Client: What chemical problem does this site pose? My target is a helix-turn-helix domain-containing protein from Eubacteriales.

Target sequence: MQPYSDVLSVAEASRFTGYHHNTLTNWCHNGYIRYFEISGGYMIPKSCLLNFLLSPHILDNYRPSKKLVDLAKEFSRQGKSTKKPTAK

Starting design, a 90-residue minibinder: SNSAGFSEREREDLALFIATYLEARRLVREGRPEDARELIREAVRENRGIRELARIMVENAAGYPKLSPSLRAVAAFMAEALREVEAEEQ

A model of the two together, with the target as the first chain:
């Protein structure tokens, strides 16, 4: 069974990550992100996008997009970092 | 939101992982690696949902020929934390 049946268009990946679609397309062309090419564009398996976001290419130079950083900041402000309330 | 294909749980896990990574990296860069180690240990122990993300990061780091000192340290602390939870769950 394929664990990555969910795929994203480049436009969907761009909206989720905050990276420009040209940036994502270039990463696909350069082999950083596995993808399928079909009529009308590139499709990126969700697992492949996640693997790339957690690679040294992104993490080593503080390259998470502003959108991903803001998501992390909002989560931490809500008190969900390392100590979660067990009662909830 | 425009996050097709990512569940709320997956988004929360990713957000927590990125927050943990950024804070641990900051602590290492400030010369506080033991604080980063403890932060990572607690996060991995208390949040099952980020363990797979931590495994992905560790495997990716092992495959890269050059890492910054801070990423190398954070990846090592993630690997330590994963080994600890595996030993406890045996």
């Amino acid at each position: 069974m394929q664990p990555y049946s969910d795929v994203l268009s480049v436009a969907e990946a761009s909206r989720f990550t905050g990276y420009h679609h040209n940036t994502l397309t270039n990463w696909c062309h350069n082999g950083y992100i596995r993808y399928f090419e079909i009529s009308g564009g590139y499709m990126i398996p969700k697992s492949c996008l996640l693997n790339f976001l957690l690679s040294p290419h992104i993490l080593d130079n503080y390259r998470p997009s502003k959108k991903l950083v803001d998501l992390a900041k909002e989560f931490s402000r809500q008190g969900k970092s390392t100590k979660k309330p067990t009662a909830k | 939101s425009n996050s097709a294909g990512f569940s709320e749980r997956e988004r929360e896990d990713l957000a927590l992982f990125i927050a943990t990574y950024l804070e641990a990296r900051r602590l290492v860069r400030e010369g506080r690696p033991e604080d980063a180690r403890e932060l990572i240990r607690e996060a991995v122990r208390e949040n099952r949902g980020i363990r797979e993300l931590a495994r992905i990061m560790v495997e990716n780091a092992a495959g890269y020929p050059k890492l910054s000192p801070s990423l190398r340290a954070v990846a090592a602390f993630m690997a330590e934390a994963l080994r600890e939870v595996e030993a406890e769950e045996q």

Consultant: The site is largely helical and greasy, with leucines and phenylalanines interspersed among charged side chains and exposed backbone. A binder has to cover the hydrocarbon without stranding polar groups away from water. All the structures and outcomes here are computed, and none is measured. Substitutions are always in the binder, and each mutant is compared with the working design, the best so far.

Client: Comment on whether alanine 15 to arginine, alanine 19 to asparagine and alanine 61 to tyrosine favour or disfavour binding.

Consultant: Together they disfavour predicted binding. In helix 1, Arg15 still lies against the target's Leu71 and Phe75, but Asn19 only grazes the target's Ala72, where alanine nestled. Tyr61 in helix 3 hydrogen-bonds to the backbone of the target's Leu54, while the binder's Asn60 loses that bond. Polar bulk may suit this greasy face badly.

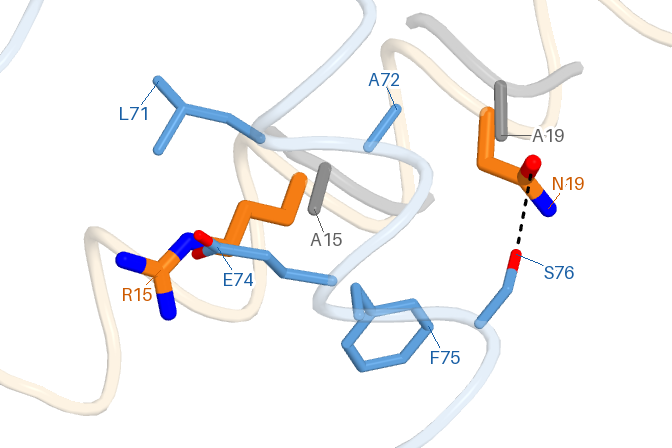
Alanine 15 to arginine and alanine 19 to asparagine near the target's Leu71, Ala72 and Phe75, with old side chains gray, new ones orange and target residues blue. The close-ups each come from a single predicted structure, whose polar contacts are dashed; the text goes by what most predictions agree on, which may be fewer bonds.

Client: How do alanine 4 to methionine and asparagine 60 to aspartate look?

Consultant: Very poor; predicted binding deteriorates sharply. Met4, in the opening loop, finds no lasting partner. Asn60 in helix 3 hydrogen-bonded to the target's backbone at Asn51 and Leu54, whereas Asp60 merely touches the target's Pro56. Aspartate lacks the amide's hydrogen donor, a plausible cause.

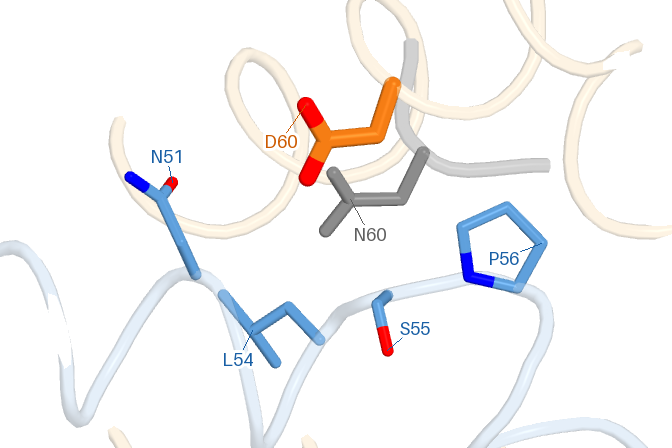
Asparagine 60 to aspartate beside the target's Asn51, Leu54 and Pro56.

Client: Good or bad for binding: arginine 29 to tyrosine with serine 68 to valine?

Consultant: Bad, in the prediction. Position 29 in helix 1 stays clear of the target either way. Ser68, in the loop before helix 4, hydrogen-bonded to the target's Asp60 through both backbone and side chain. Valine touches that carboxylate but makes neither bond.

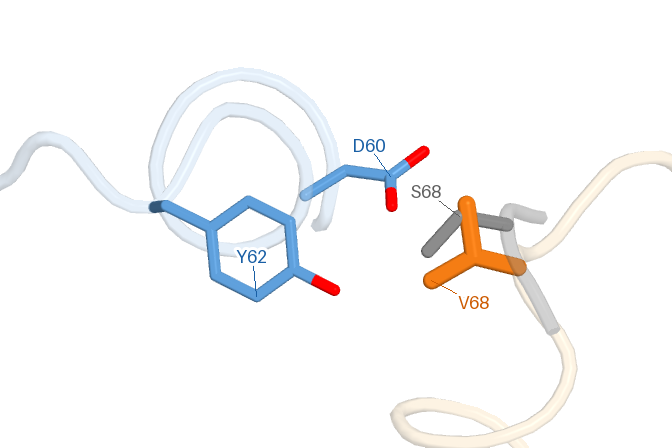
Serine 68 to valine near the target's Asp60 and Tyr62.

Client: What is your best estimate for phenylalanine 6 to aspartate, tyrosine 21 to arginine and glutamate 46 to serine?

Consultant: They weaken binding, by this estimate, and the binder shifts position. Phe6 in the opening loop sat among the target's Leu8, Phe16, Lys46, Leu49 and Leu50; aspartate abandons this mostly oily pocket. Arg21 in helix 1 moves its hydrogen bond from the target's Leu59 backbone to that of Leu54. Position 46 in helix 2 had little contact to lose. I suspect the vacated pocket most.

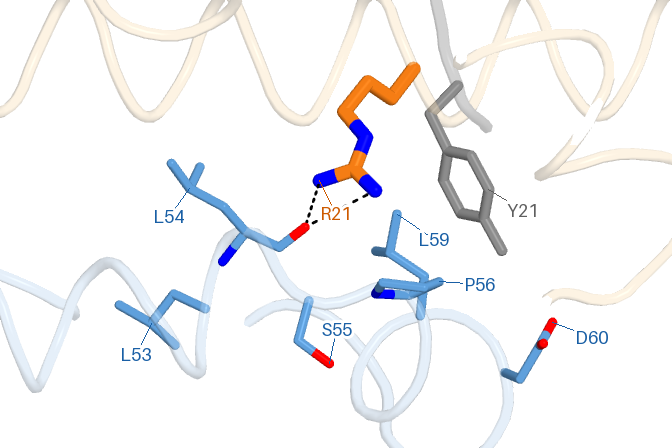
Tyrosine 21 to arginine near the target's Leu54 and Leu59.

Client: Should I expect tyrosine 21 to threonine with asparagine 60 to glutamine to boost binding?

Consultant: No, expect a decline. Threonine loses the tyrosine's hold on the target's Leu59. Gln60 rests against the target's Asn51 and Ser55 without asparagine's backbone hydrogen bonds. It keeps the amide, so reach seems to matter too.

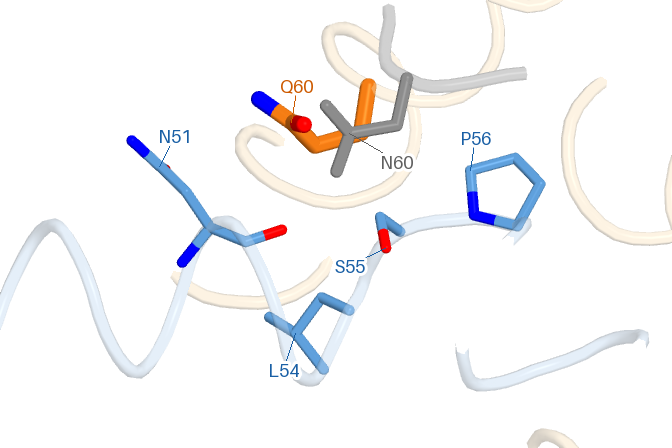
Asparagine 60 to glutamine beside the target's Asn51, Leu54 and Ser55.

Client: Comment on alanine 43 to phenylalanine with methionine 57 to lysine.

Consultant: The pair strongly disfavours predicted binding. Phe43 in helix 2 loses alanine's contact with the target's Thr82. Lys57 in helix 3 leaves the target's Leu59 to hydrogen-bond with its Leu54 backbone, and the binder's Tyr21 loses its bond to that Leu59. A charge may disrupt this hydrophobic cluster.

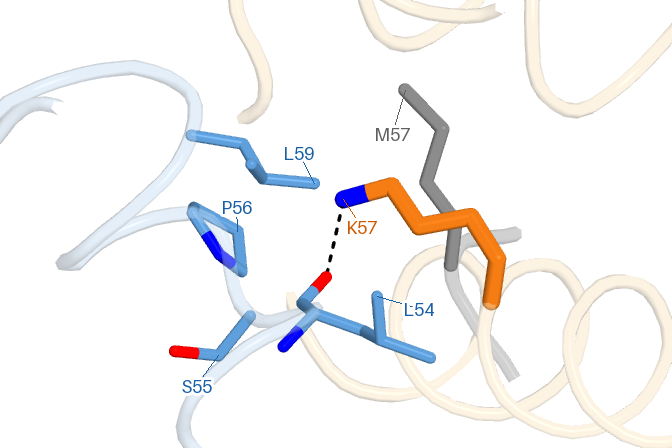
Methionine 57 to lysine near the target's Leu54 and Leu59.

Client: How does serine 68 to valine look alongside leucine 39 to asparagine?

Consultant: Poor; modelled binding deteriorates. Leu39 in helix 2 only brushed the target's Thr82, and asparagine loses even that. Val68 keeps the backbone bond to the target's Asp60 this time, but has no hydroxyl to offer. Both Val68 mutants also separate the binder's Leu22 from the target's Val69. Their shared decline points toward the serine, though neither isolates it.

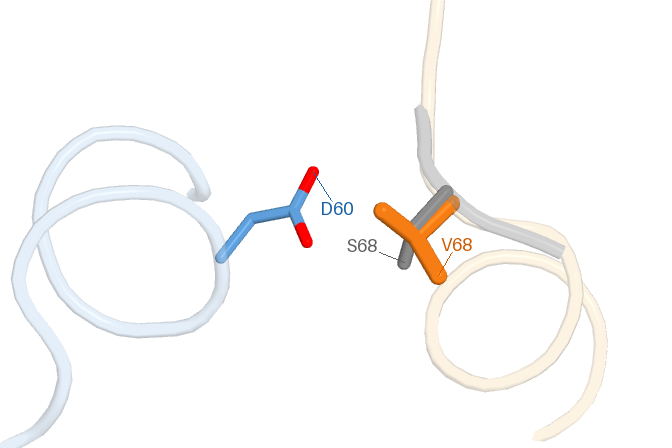
Serine 68 to valine beside the target's Asp60.

Client: Good or bad: alanine 4 to aspartate, leucine 16 to tryptophan and methionine 57 to phenylalanine?

Consultant: Good, by prediction, and this becomes the working design. Asp4 settles against the target's Arg15 and Phe16, which alanine missed, and the binder's Ser3 gains a backbone hydrogen bond to that arginine. Trp16 in helix 1 keeps the target's Phe75 while releasing its Ser81, and Phe57 keeps the target's Leu59. An acid near arginine and rings on greasy partners are all reasonable, so I cannot divide the credit.

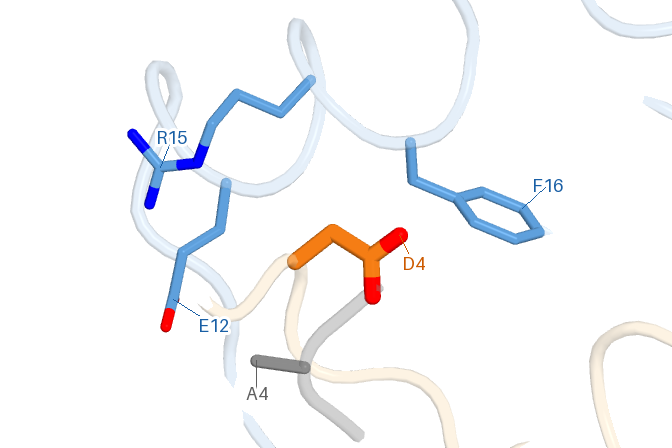
Alanine 4 to aspartate near the target's Glu12, Arg15 and Phe16.

Client: Would glycine 5 to glutamine, tyrosine 21 to isoleucine and tyrosine 64 to methionine strengthen, weaken or preserve binding?

Consultant: Weaken it greatly, by this estimate, with no trustworthy bound arrangement emerging. Gly5 in the opening loop made a backbone hydrogen bond to the target's Lys46, Tyr21 held the target's Leu59, and Tyr64, in the loop after helix 3, covered its Pro56 and His57. With no reliable new contacts to inspect, the cause stays open.

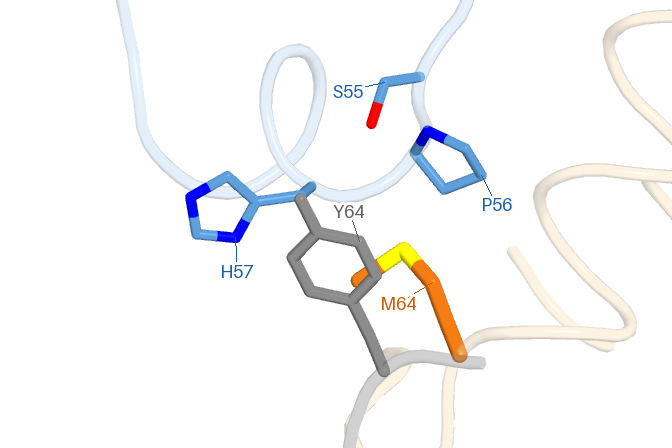
Tyrosine 64 to methionine near the target's Pro56 and His57.

Client: Should I expect a boost from alanine 15 to glutamate with alanine 19 to serine?

Consultant: No, a decline is predicted. Glu15 stays against the target's Leu71 and Phe75, while Ser19 keeps its Ala72 and adds a hydrogen bond to its Ser76. The contacts alone do not explain the loss. As with arginine earlier, holding a charge against hydrocarbon may cost too much.

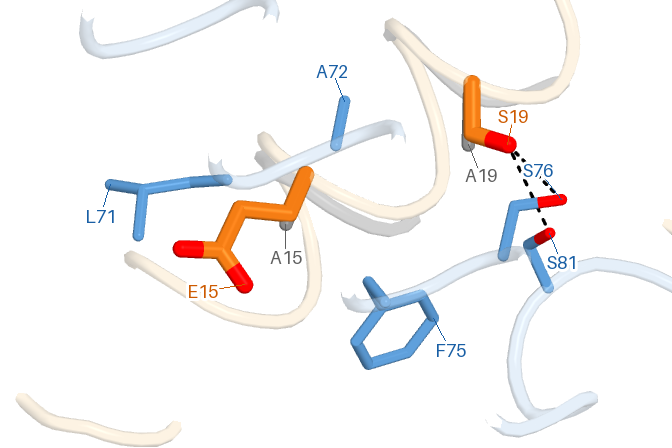
Alanine 15 to glutamate and alanine 19 to serine near the target's Leu71, Ala72, Phe75 and Ser76.

Client: Comment on leucine 14 to phenylalanine with glutamate 52 to valine.

Consultant: They favour predicted binding, and both join the working design. Leu14 in helix 1 reached the target's Phe16 and Leu50; the ring also reaches its Leu53, Leu54 and Leu68. Val52 in helix 3 meets the target's Pro3 and Tyr4, where glutamate had no stable contact. Both extend the hydrophobic cover, which probably outweighs the binder's Ile18 slipping off the target's Leu68.

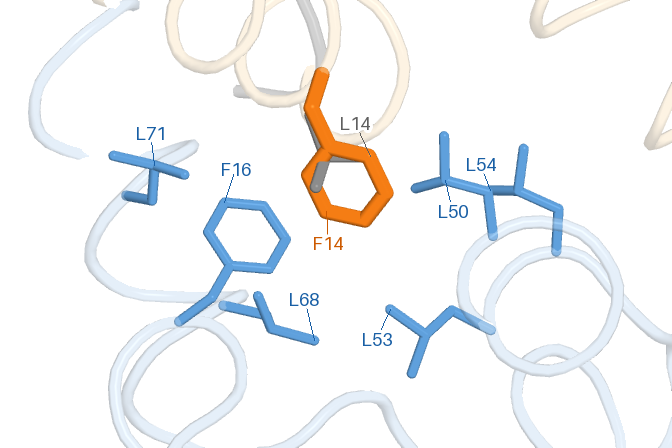
Leucine 14 to phenylalanine among the target's Phe16, Leu50, Leu53, Leu54 and Leu68.

Client: How do serine 3 to glutamate and isoleucine 18 to leucine look?

Consultant: Promising: modelled binding improves, and the working design takes both. Glu3 in the opening loop keeps the backbone bond to the target's Arg15, though it no longer leans on it. Ile18 in helix 1 was touching only the target's Ala72; leucine adds its Pro64 and Leu68. Branching farther from the backbone may fit this hollow better, although the added acid could also help.

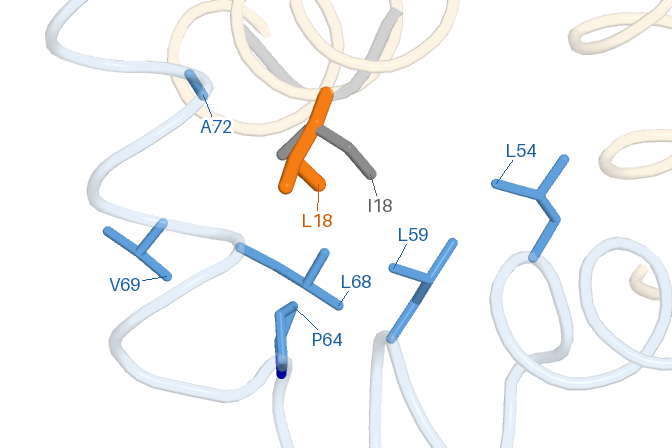
Isoleucine 18 to leucine near the target's Pro64, Leu68 and Ala72.

Client: Good or bad: phenylalanine 6 to tyrosine, glutamate 38 to aspartate and isoleucine 56 to threonine?

Consultant: Bad, as modelled. Tyr6 keeps the target's Leu8, Phe16 and Lys46 but loses its Leu49 and Leu50, as though the pocket resists a hydroxyl. Thr56 in helix 3 still meets the target's Asn51 and Leu54, with less hydrocarbon to offer. Position 38 in helix 2 remains outside the interface.

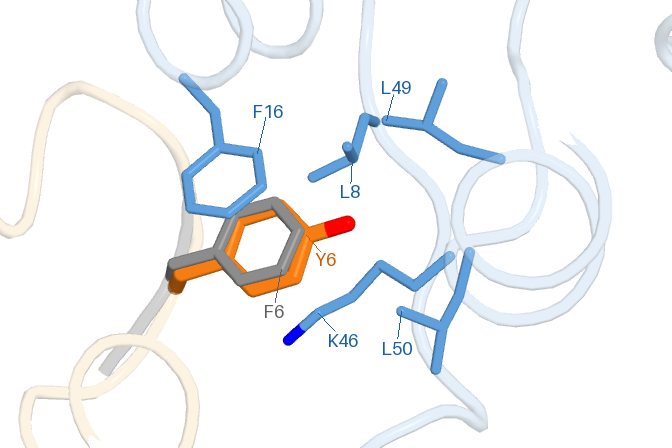
Phenylalanine 6 to tyrosine among the target's Leu8, Phe16, Lys46, Leu49 and Leu50.

Client: Your best estimate for glutamate 46 to aspartate, tyrosine 64 to leucine and leucine 71 to phenylalanine?

Consultant: They roughly preserve binding, by this estimate, so the working design stands. Asp46 gains a hydrogen bond to the target's Thr82. Leu64 keeps the target's Pro56 but drops a hydrogen bond to its Asn61. Phe71 in helix 4 adds that proline to existing contacts with the target's Leu59 and Asp60. Gains and losses may cancel.

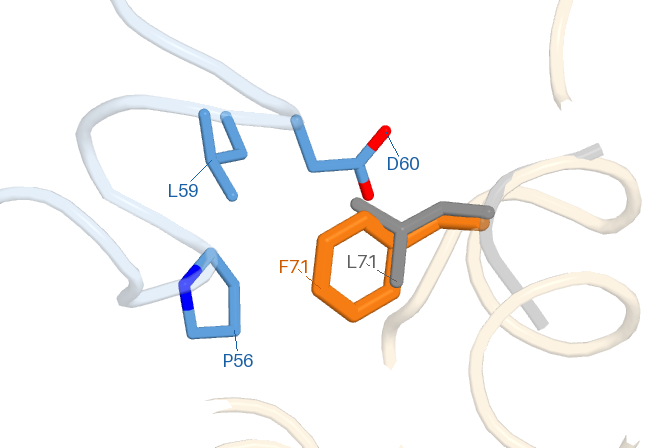
Leucine 71 to phenylalanine near the target's Pro56, Leu59 and Asp60.

Client: Should I expect tyrosine 21 to phenylalanine with glutamate 46 to glutamine to boost binding?

Consultant: No, expect essentially no change, so neither is kept. Gln46, like the glutamate, stays off the target. Phe21 still covers the target's Leu59 without hydrogen-bonding to it, and the binder's Arg25 loses a salt bridge to the target's Asp60. Since mutants with arginine, threonine or isoleucine here all fared worse, the ring appears more valuable than its hydroxyl.

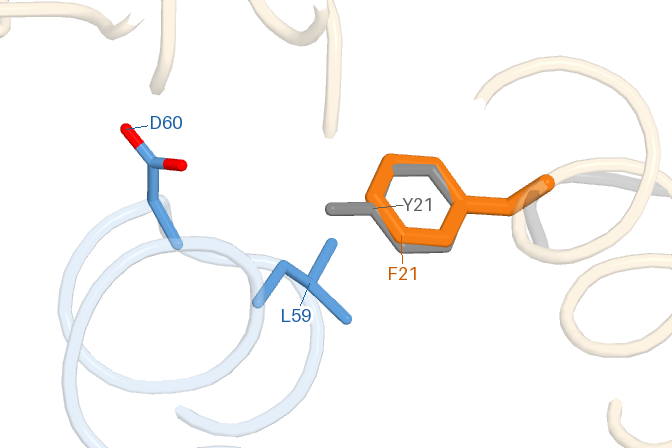
Tyrosine 21 to phenylalanine beside the target's Leu59 and Asp60.

Client: Comment on phenylalanine 6 to tyrosine, glutamate 10 to aspartate and phenylalanine 14 to alanine.

Consultant: They heavily disfavour predicted binding, and the binder finds no dependable placement. Glu10 in helix 1 formed a salt bridge with the target's Lys46, and the two phenylalanines flanked the target's Phe16 and Leu50. Shortening the acid, removing one ring and making the other more polar probably undermines that whole patch.

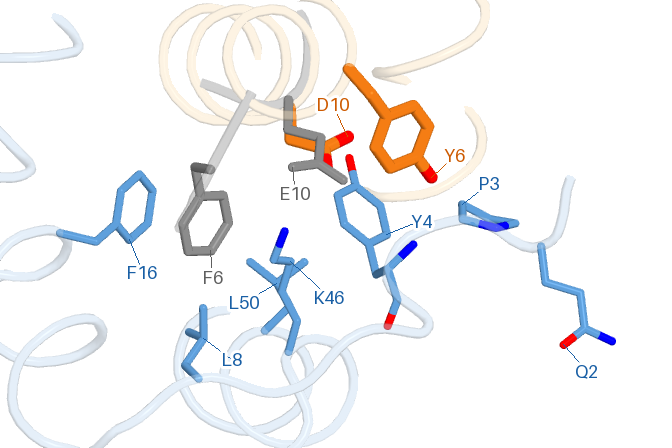
Phenylalanine 6 to tyrosine and glutamate 10 to aspartate, overlaid on the working design's pose, near the target's Tyr4, Phe16, Lys46 and Leu50.

Client: How do glutamate 38 to arginine and leucine 67 to proline look?

Consultant: Unremarkable, with predicted binding about unchanged, and neither is adopted. Position 38 still has no target partner. Leu67, in the loop before helix 4, rested on the target's Pro56, whereas proline just skims its Asp60. That leucine contact seems dispensable.

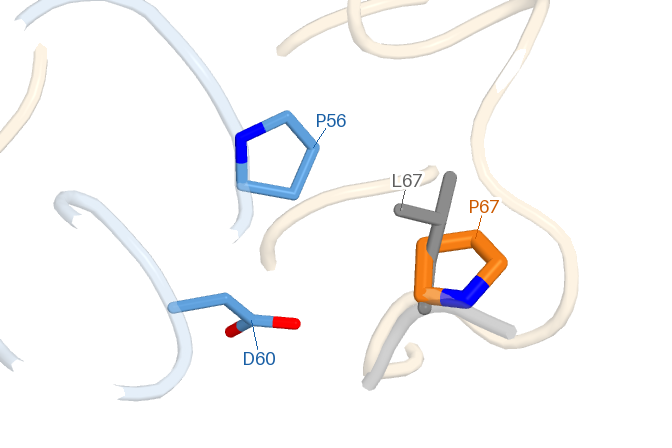
Leucine 67 to proline near the target's Pro56 and Asp60.

Client: Good or bad: tyrosine 21 to threonine with tyrosine 64 to histidine?

Consultant: Very bad, according to the prediction. Thr21 hardly reaches the target's Leu59, and His64 keeps the target's Pro56 but loses the bond to its Asn61. The binder's Phe14 and Ile56 also lose contacts. Leu64 gave up the same bond in a mutant that held level, so I suspect the missing ring at 21, perhaps compounded by histidine's polarity.

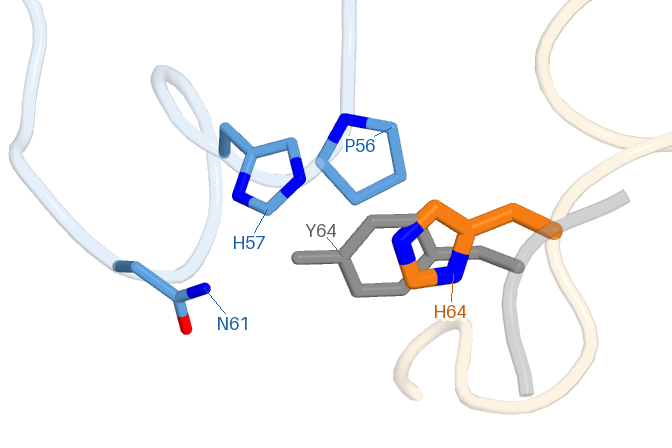
Tyrosine 64 to histidine near the target's Pro56, His57 and Asn61.

Client: Which design comes out best overall?

Consultant: The working design that brought in Glu3 and Leu18, on top of Asp4, Phe14, Trp16, Val52 and Phe57. Its predicted binding is far better than the starting design's, and its interface is modelled with confidence.

Final sequence: SNEDGFSEREREDFAWFLATYLEARRLVREGRPEDARELIREAVRENRGIRVLARIFVENAAGYPKLSPSLRAVAAFMAEALREVEAEEQ

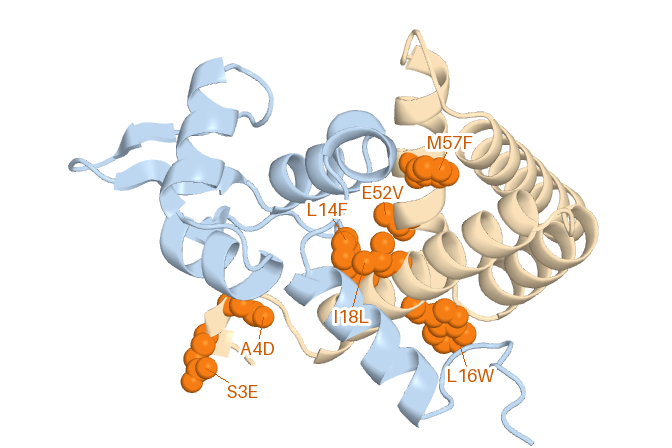
The whole final complex, with the target pale blue, the binder pale orange and side chains that differ from the start as orange spheres.

Client: What does this target want from a binder?

Consultant: The predictions favour broad hydrophobic cover, though substitutions came in groups and individual credit is inferred. That means phenylalanines at binder positions 6 and 14 around the target's Phe16 and Leu50, leucine at 18 against its Leu68, and an aromatic ring at 21 with a nonpolar partner at 57 over its Leu59. Alanines at 15 and 19 and tryptophan at 16 suit the target's Ala72 and Phe75 face, with valine at 52 and isoleucine at 56 extending the cover.

The favoured polar groups are precisely placed: the binder's Asn60 at the target's Asn51 backbone, its Ser68 at the target's Asp60, its Glu10 at the target's Lys46, and acids at 3 and 4 near the target's Arg15. Avoid charges at 6, 15 and 57, a hydroxyl at 6, small side chains at 14 and 21, and replacements at 60 or 68 that give up their hydrogen bonds.